# Nanobody mutations against ThiS

The target is the thiamine biosynthesis protein ThiS from Xanthomonadales.

Target sequence: MKIEVSLFGAFRDFEPDALVALEIPAASRVSDLRRALSAHGSAHWVGFKQGLMERSAFASATCILRDHEPLPEGERIVVLPPVGGG

Starting nanobody (VHH) sequence: QVQLQESGGGLVQAGSSLRLACAATGSINDNTILGWYRQAPGKQRGMVAIIDYGGDTLYADSVKGRFTISRDNAKNTVYLQMNSLKPEDTATYYCHALQLGDEDSGEPFTLYWGQGTQVTVSS

Folding the sequences together gives this model.
Amino acid sequence: MKIEVSLFGAFRDFEPDALVALEIPAASRVSDLRRALSAHGSAHWVGFKQGLMERSAFASATCILRDHEPLPEGERIVVLPPVGGG
Amino acid sequence: QVQLQESGGGLVQAGSSLRLACAATGSINDNTILGWYRQAPGKQRGMVAIIDYGGDTLYADSVKGRFTISRDNAKNTVYLQMNSLKPEDTATYYCHALQLGDEDSGEPFTLYWGQGTQVTVSS
Repeated sequence: MKIEVSLFGAFRDFEPDALVALEIPAASRVSDLRRALSAHGSAHWVGFKQGLMERSAFASATCILRDHEPLPEGERIVVLPPVGGG
Repeated sequence: QVQLQESGGGLVQAGSSLRLACAATGSINDNTILGWYRQAPGKQRGMVAIIDYGGDTLYADSVKGRFTISRDNAKNTVYLQMNSLKPEDTATYYCHALQLGDEDSGEPFTLYWGQGTQVTVSS
């Protein structure tokens, strides 16, 4: 499945459009997205630390998503980091 | 524990402005994202705007250019300035706080909600 992630807060400056597109297995969960985005960040983002991703939340347009939930179909997801560390 | 109290809702005509406020009390820290969701009867709840401690913002597409979120970190209060209101903005508006951090749970956050304030925009 193709998923677009909007980058917020500390993630915003890692990409010029504050947006990243990922290809992940169908029927993936939010935890699978967290791993895929963390792998992307480790490969491409200068200064990225796994602790930032581990302390971040994911949200859809309607709710804050829990790691065990399936990814919502056809929705843009935003990653929400803590401020001041990571 | 965090408690959220909304104010500023009301009945206005289309094209008018309103300013919502939400005072947050309790264990607020700099890892708390404040924001507004809304829900109209028969519709899904949707994000309106969020703002982090550093002032970074995100808006729903339907309100960009019309609504402005801000926060006063000294008062732990988040505001929503709503301009050019339309009948489709009619909803119950809920303040929310998303508290991120180094929790040991399986979830990296705690979520708090206000009781809601009604905004009604007549044509």

All structures and mutation effects described here are computed predictions, and none comes from an experiment.

## Step 1: p.Pro108Ser

The CDR3 mutation p.Pro108Ser performs about the same in silico as the starting design, which serves as the first template. Pro108 rests against target Arg55, whereas the small, polar serine finds no lasting partner. Binder Glu107 also shifts from target Arg66 to Asp67. The proline contact appears to be worth little, and the template is unchanged.

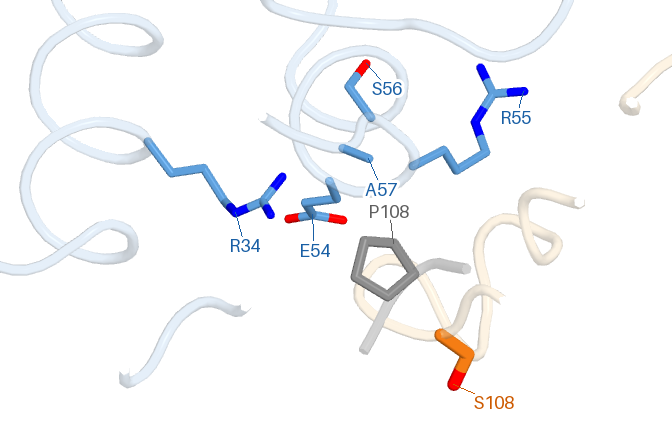
Close-up of p.Pro108Ser, with the old side chain in gray, the new one in orange, and target residues including Arg55 and Ser56 in blue. Throughout, dashed lines are the polar contacts of just the one model drawn; only those that persist from model to model count as bonds in the text.

## Step 2: p.Thr57Leu

The calculation is indifferent to p.Thr57Leu in CDR2, so threonine stays. Both residues form a hydrogen bond to target Arg12 through their backbone, which probably explains why exchanging the side chain matters so little.

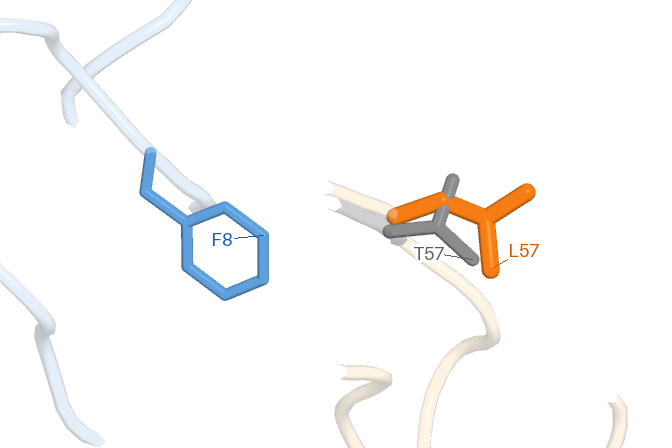
The p.Thr57Leu site with target Phe8.

## Step 3: p.Pro108Leu

Back in CDR3, p.Pro108Leu is favored by the calculation and enters the template. Leucine keeps the contact with target Arg55 and extends to Ser56, while binder Glu107 goes from simple contact with target Arg66 to a salt bridge. Serine brought no gain here, so merely removing proline seems insufficient. The longer nonpolar side chain, or the neighboring charge pair, is the likelier cause.

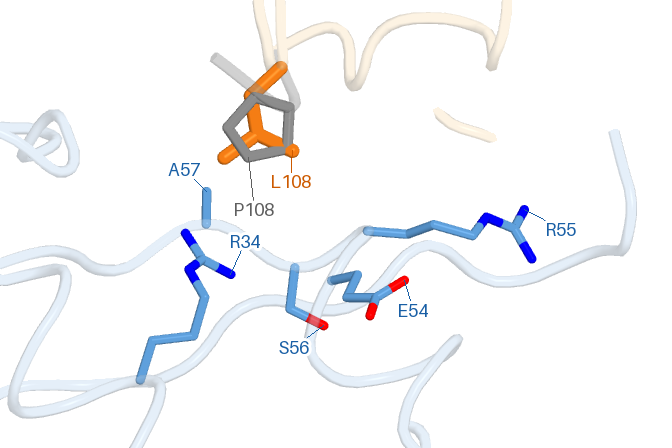
The p.Pro108Leu site with target Arg34 and Glu54 through Ala57.

## Step 4: p.Leu100Phe

The CDR3 mutation p.Leu100Phe is expected to enhance affinity and is carried forward. Leucine lies against target Pro81 and Pro82; phenylalanine retains both and adds Ser56 and Ala57. Aromatic rings pair well with proline, and this one plausibly helps by spanning two segments of the target. Elsewhere, binder Ile33 meets target Leu80, and binder Phe109 gains a backbone hydrogen bond to target Arg66 while losing touch with Leu65.

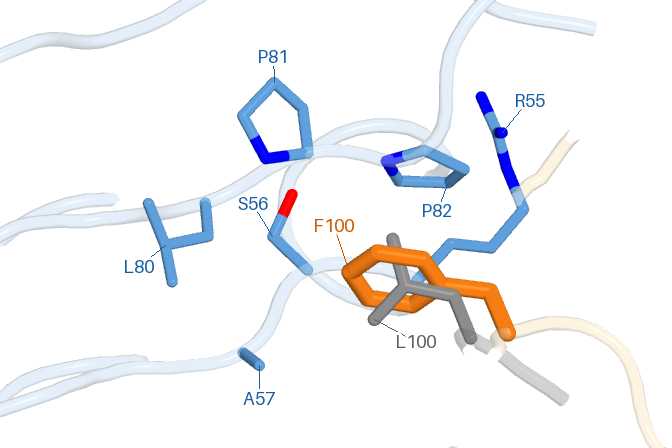
View of p.Leu100Phe among target Ser56, Ala57, Pro81 and Pro82.

## Step 5: p.Asn31Asp

In CDR1, p.Asn31Asp leaves predicted affinity about where it was and is not retained. Asn31 hydrogen-bonds to the backbone of target Val83. Aspartate does too, and also bonds to the Gly84 backbone and touches Pro82, although binder Ile33 loses target Leu80. The cost of pulling a charged group out of water may offset the added contacts.

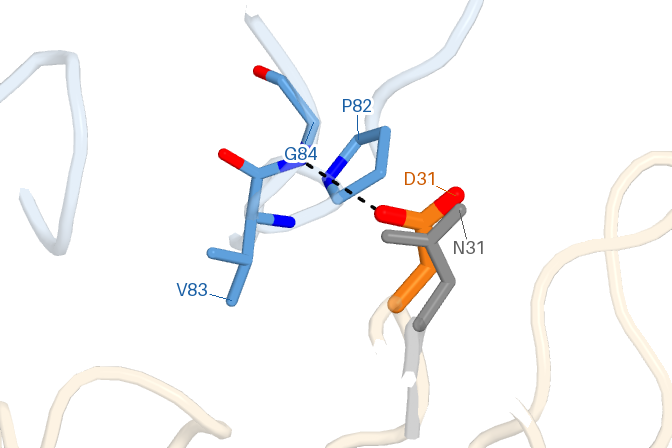
View of p.Asn31Asp beside target Pro82, Val83 and Gly84.

## Step 6: p.Tyr53His

The CDR2 variant p.Tyr53His ties with the template in silico and is set aside. Tyrosine and histidine both lean on target Val83, suggesting that a smaller ring is enough for this contact.

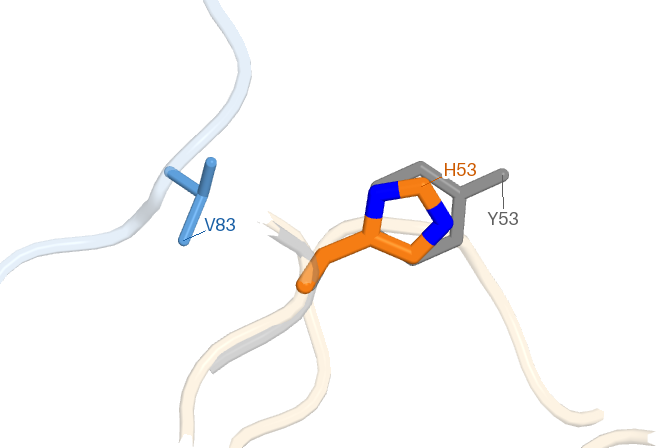
Close-up of p.Tyr53His and target Val83.

## Step 7: p.Leu98Tyr + p.Leu108Phe

The CDR3 pair p.Leu98Tyr + p.Leu108Phe is strongly disfavored by the calculation and is dropped. In the template, Leu98 sits against target Ile64 and Leu80, and Leu108 against target Arg55. The variant cannot be placed reliably on the target, so its contacts are unknown. A bulky tyrosine may crowd the aliphatic patch, but the two mutations cannot be judged separately.

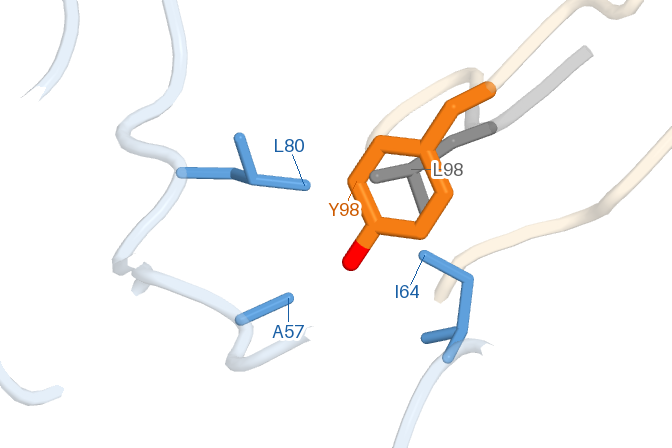
The p.Leu98Tyr site with target Ala57, Ile64 and Leu80.

## Step 8: p.Tyr53Phe

No appreciable change in affinity is predicted for p.Tyr53Phe, and the template stands. The CDR2 ring still contacts target Val83 without its hydroxyl. Together with the histidine result, this suggests that the position is insensitive to the polarity of its ring.

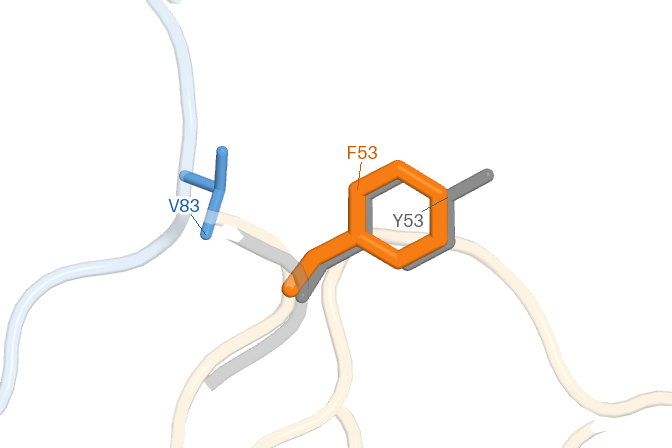
Close-up of p.Tyr53Phe and target Val83.

## Step 9: p.Ile50Val + p.Phe100Gly

Combining p.Ile50Val in CDR2 with p.Phe100Gly in CDR3 underperforms by a wide margin in silico, and neither is kept. Ile50 normally contacts target Phe8 and Leu80, while Phe100 covers target Ser56, Ala57, Pro81 and Pro82. No dependable binding arrangement emerges for the variant. Both mutations remove nonpolar surface, and glycine may also loosen the loop, so either or both could be responsible.

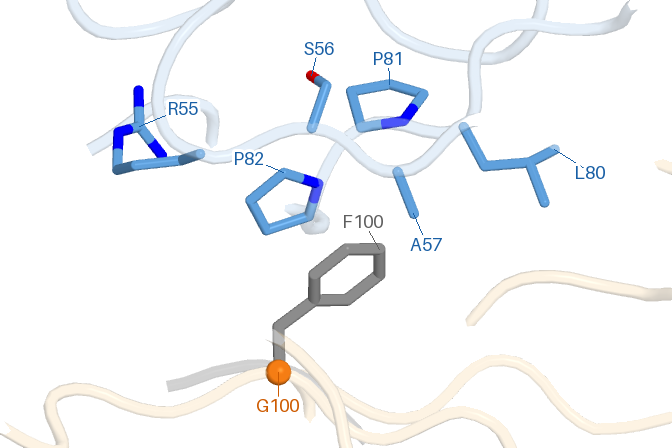
View of p.Phe100Gly, with the variant overlaid on the earlier design's pose, near target Ser56, Ala57, Pro81 and Pro82.

## Step 10: p.Gly54Ala + p.Phe100Tyr

The pair p.Gly54Ala + p.Phe100Tyr is neutral in the calculation and is not adopted. In CDR2, alanine only grazes target Val83, as glycine does. In CDR3, tyrosine keeps target Pro81 and Pro82 and hydrogen-bonds to the Leu80 backbone, but gives up Ser56 and Ala57. Binder Leu98 also loses target Leu80. The new bond may roughly balance the lost packing.

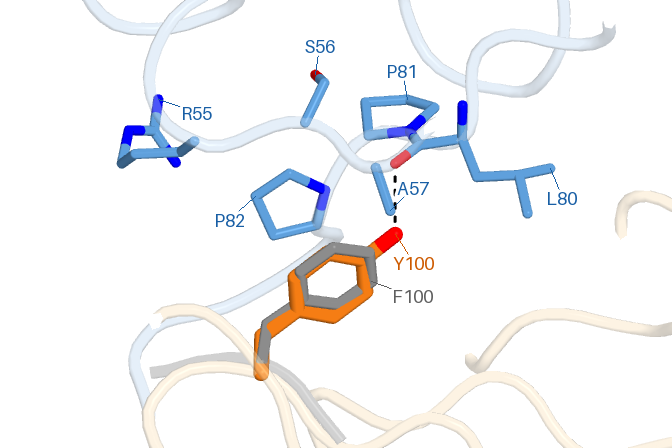
View of p.Phe100Tyr with target residues including Leu80, Pro81 and Pro82.

## Step 11: p.Leu58Lys + p.Leu108Pro

Together, p.Leu58Lys + p.Leu108Pro are expected to reduce affinity greatly, so the template keeps both leucines. In CDR2, lysine still reaches target Phe8 and Val78, but brings a charge to a nonpolar surface. In CDR3, the restored proline makes no stable contact where leucine met target Arg55. Undoing step 3 and introducing the charge could each contribute.

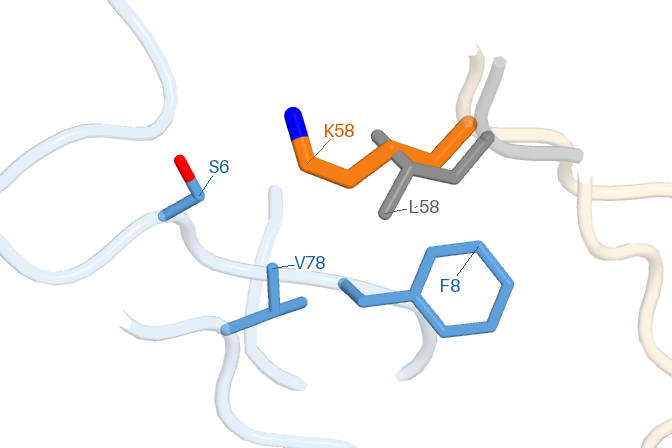
The p.Leu58Lys site with target Ser6, Phe8 and Val78.

## Step 12: p.Asp30Arg + p.Gly54Leu

The variant p.Asp30Arg + p.Gly54Leu outperforms the template in silico and replaces it. Residue 30, in CDR1, only brushes target Val83 as either aspartate or arginine. In CDR2, Leu54 settles against that valine, which glycine hardly reached. Meanwhile, binder Ile33 loses target Leu80, and binder Asp56 loses its hydrogen bond to the backbone of target Gly9. Fuller hydrophobic cover of Val83 is a plausible explanation, but neither mutation is tested alone, and the charge reversal may matter too.

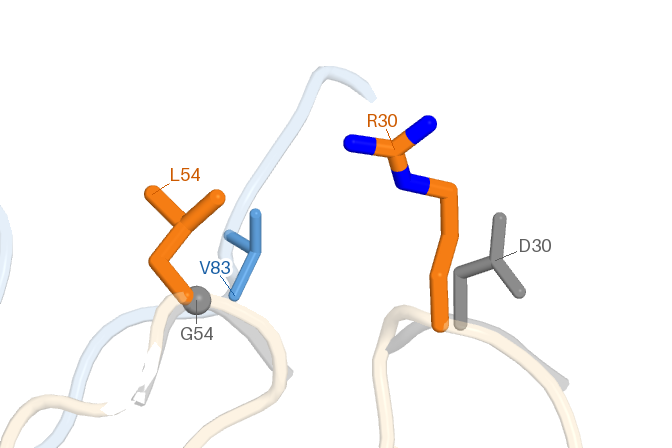
Close-up of p.Asp30Arg + p.Gly54Leu around target Val83.

## Step 13: p.Leu98Pro

The calculation heavily disfavors p.Leu98Pro, which is discarded. Leucine links CDR3 to target Ile64 and Leu80, whereas with proline the nanobody's placement becomes uncertain. Proline has less reach, lacks a backbone hydrogen-bond donor and restricts the chain, so it may disturb both the packing and the shape of the loop.

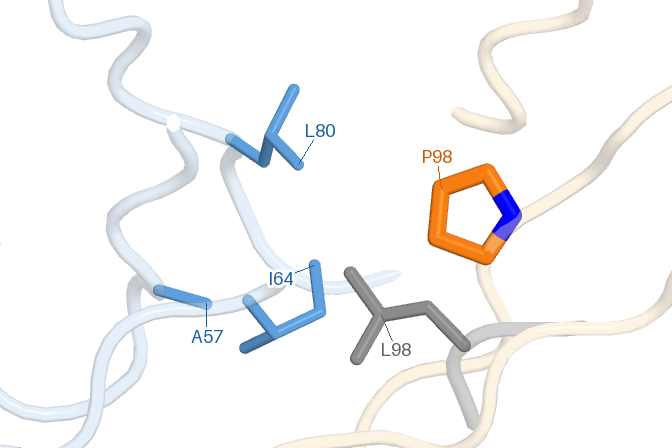
View of p.Leu98Pro with target Ala57, Ile64 and Leu80.

## Step 14: p.Leu58Tyr

With p.Leu58Tyr in CDR2, computed affinity is essentially unchanged, and leucine remains. Tyrosine preserves the contacts with target Phe8 and Val78 and adds Ser6, while binder Leu98 loses target Leu80. The site appears to have room for a larger uncharged residue without rewarding it.

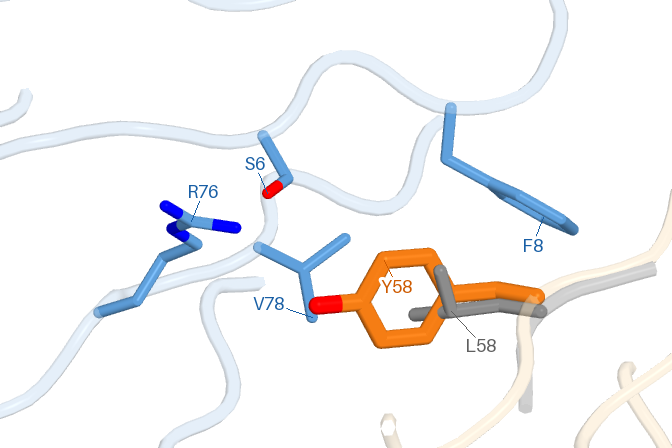
The p.Leu58Tyr site with target Ser6, Phe8, Arg76 and Val78.

## Step 15: p.Ile33Tyr

The CDR1 mutation p.Ile33Tyr matches the template in silico and is not taken forward. Isoleucine skims target Phe8, Leu80 and Pro81; tyrosine presses against them and hydrogen-bonds to the Pro81 backbone. However, binder Ile50 loses target Phe8, and binder Leu98 loses target Leu80. Tyrosine seems to take over surface that its neighbors already covered, which would explain the lack of gain.

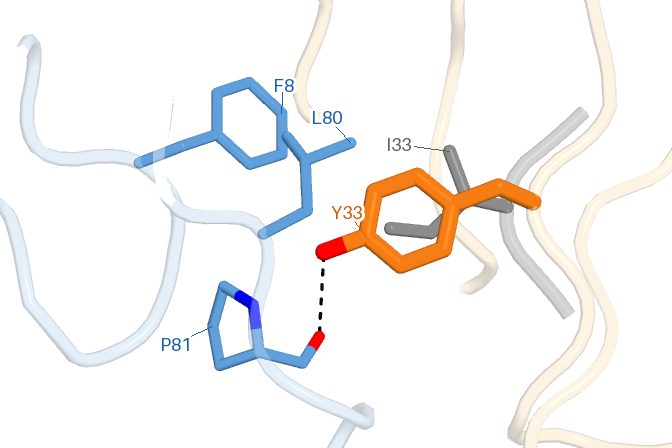
Close-up of p.Ile33Tyr with target Phe8, Leu80 and Pro81.

## Step 16: p.Leu98Arg + p.Phe109Val

A large reduction in affinity is expected from p.Leu98Arg + p.Phe109Val, and this CDR3 pair is rejected. In the template, Leu98 contacts target Ile64 and Leu80, while Phe109 lies across target Ala57, Ile64 and Arg66 and bonds to Arg66 through its backbone. The variant yields no trustworthy model of the complex. Adding a charge and removing a ring could both spoil the nonpolar cluster around target Ile64, in unknown shares.

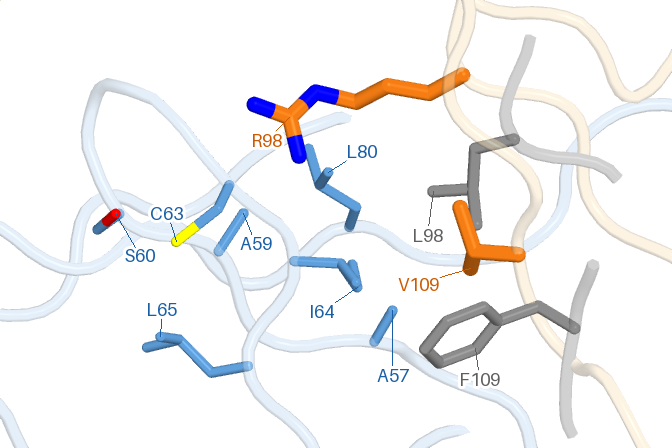
View of p.Leu98Arg + p.Phe109Val with target residues including Ala57, Ile64, Leu65 and Leu80.

## Step 17: p.Asn31Phe + p.Asp56Tyr

The variant p.Asn31Phe + p.Asp56Tyr badly underperforms in silico, leaving the template as it is. Asn31 in CDR1 hydrogen-bonds to the backbone of target Val83, and Asp56 in CDR2 touches target Phe8. Neither aromatic replacement holds a consistent contact, the nanobody shifts on the target, and binder Ile50 loses target Leu80. The missing hydrogen bond or the added bulk at either site might drive the shift.

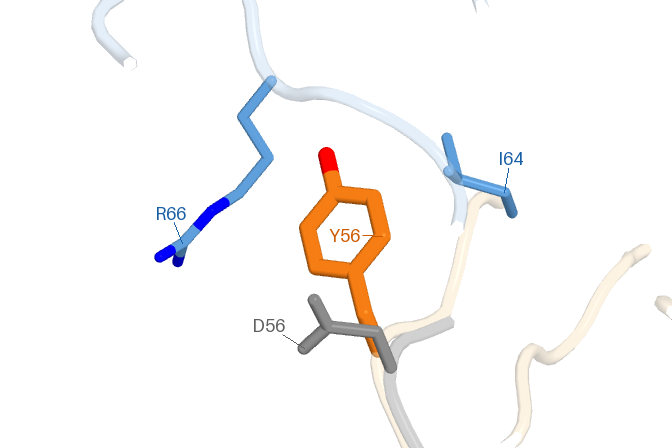
View of p.Asp56Tyr, with the old binder overlaid on the new pose, near target Ile64 and Arg66.

## Step 18: p.Leu98Ile

In CDR3, p.Leu98Ile is disfavored by the calculation, so leucine is retained. Isoleucine keeps target Ile64 but no longer reaches Leu80, which binder Phe100 now contacts. Since the two side chains share size and hydrophobic character, the loss points to shape: branching closer to the backbone seems to fit less well.

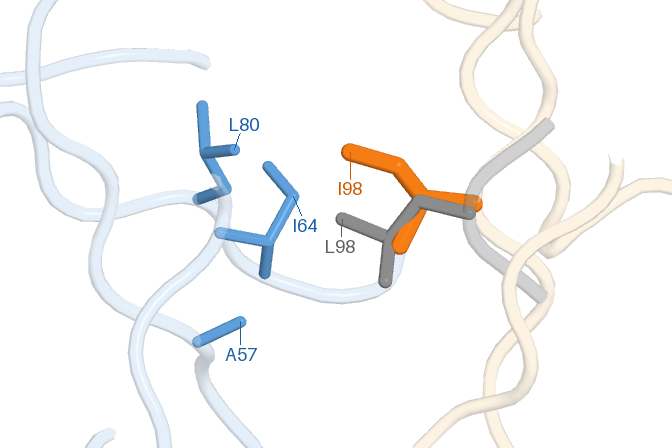
Close-up of p.Leu98Ile with target Ala57, Ile64 and Leu80.

## Step 19: p.Phe109Asp

The CDR3 mutation p.Phe109Asp is expected to reduce affinity sharply and is not kept. The ring's packing against target Ala57, Ile64 and Arg66, along with the backbone hydrogen bond, gives way to faint contact with Ala57 and Arg66. Binder His96 loses target Ile64, and binder Ile50 loses target Leu80. New contacts from binder Ile33 to target Phe8 and Leu80, and from binder Phe100 to Leu80, do not compensate. Despite the nearby arginine, no salt bridge appears, suggesting that this site needs nonpolar cover more than an opposite charge.

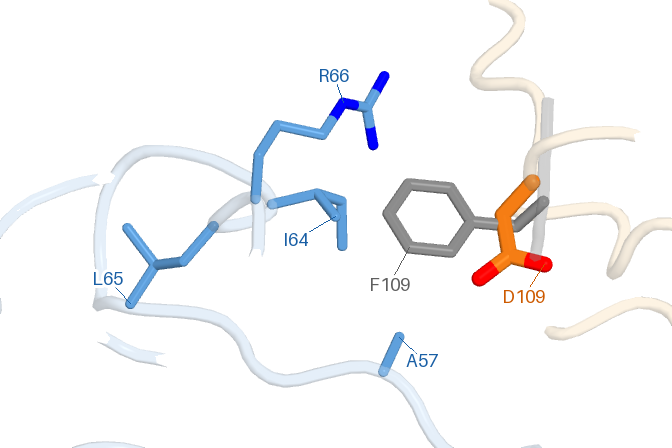
The p.Phe109Asp site with target Ala57, Ile64, Leu65 and Arg66.

## Final design: p.Asp30Arg + p.Gly54Leu + p.Leu100Phe + p.Pro108Leu

The best design is the template from step 12, which includes the mutations of steps 3 and 4. It far outperforms the starting nanobody in silico, and its interface is predicted with confidence.

Final sequence: QVQLQESGGGLVQAGSSLRLACAATGSINRNTILGWYRQAPGKQRGMVAIIDYLGDTLYADSVKGRFTISRDNAKNTVYLQMNSLKPEDTATYYCHALQFGDEDSGELFTLYWGQGTQVTVSS

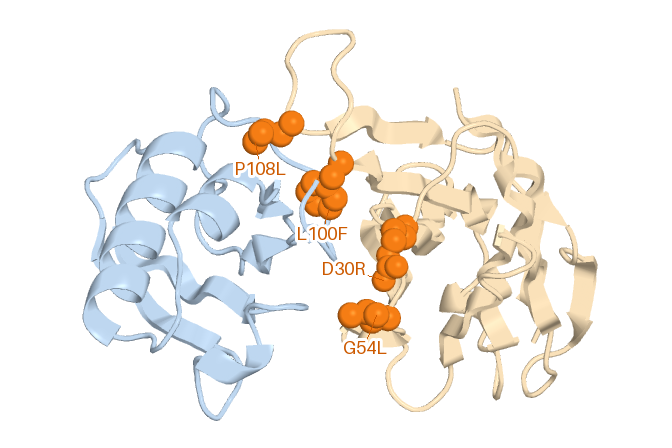
The whole final complex, with the target in pale blue, the binder in pale orange and the side chains that differ from the start as orange spheres.

## What ThiS wants from a binder

The predictions favor a largely hydrophobic interface, with CDR3 covering target Ile64 and Leu80. Binder position 98 prefers leucine, even over isoleucine, and position 109 does best with phenylalanine, while binder His96 and Leu111 also contact Ile64. At binder position 100, an aromatic ring against target Pro81 and Pro82 is favored. Leucine is preferred at 108, beside target Arg55, with binder Glu107 forming a salt bridge to target Arg66.

In CDR2, the favored design keeps nonpolar Ile50 and Leu58 against target Phe8, and places Leu54, introduced together with Arg30, on target Val83. Binder Asn31 and the backbone of framework Met47 supply hydrogen bonds to the target backbone at Val83 and Ala61, respectively. Binder positions 53 and 57 tolerate the replacements tried.

The calculations argue against proline at binder position 98 and aspartate at 109. Less directly, because the mutations came in pairs, they also discourage positive charge at 58 or 98, smaller side chains at 50, 100 or 109, and large rings at 31, 56, 98 or 108. Extra contacts alone do not ensure a predicted gain, particularly when they displace those a neighbor already makes.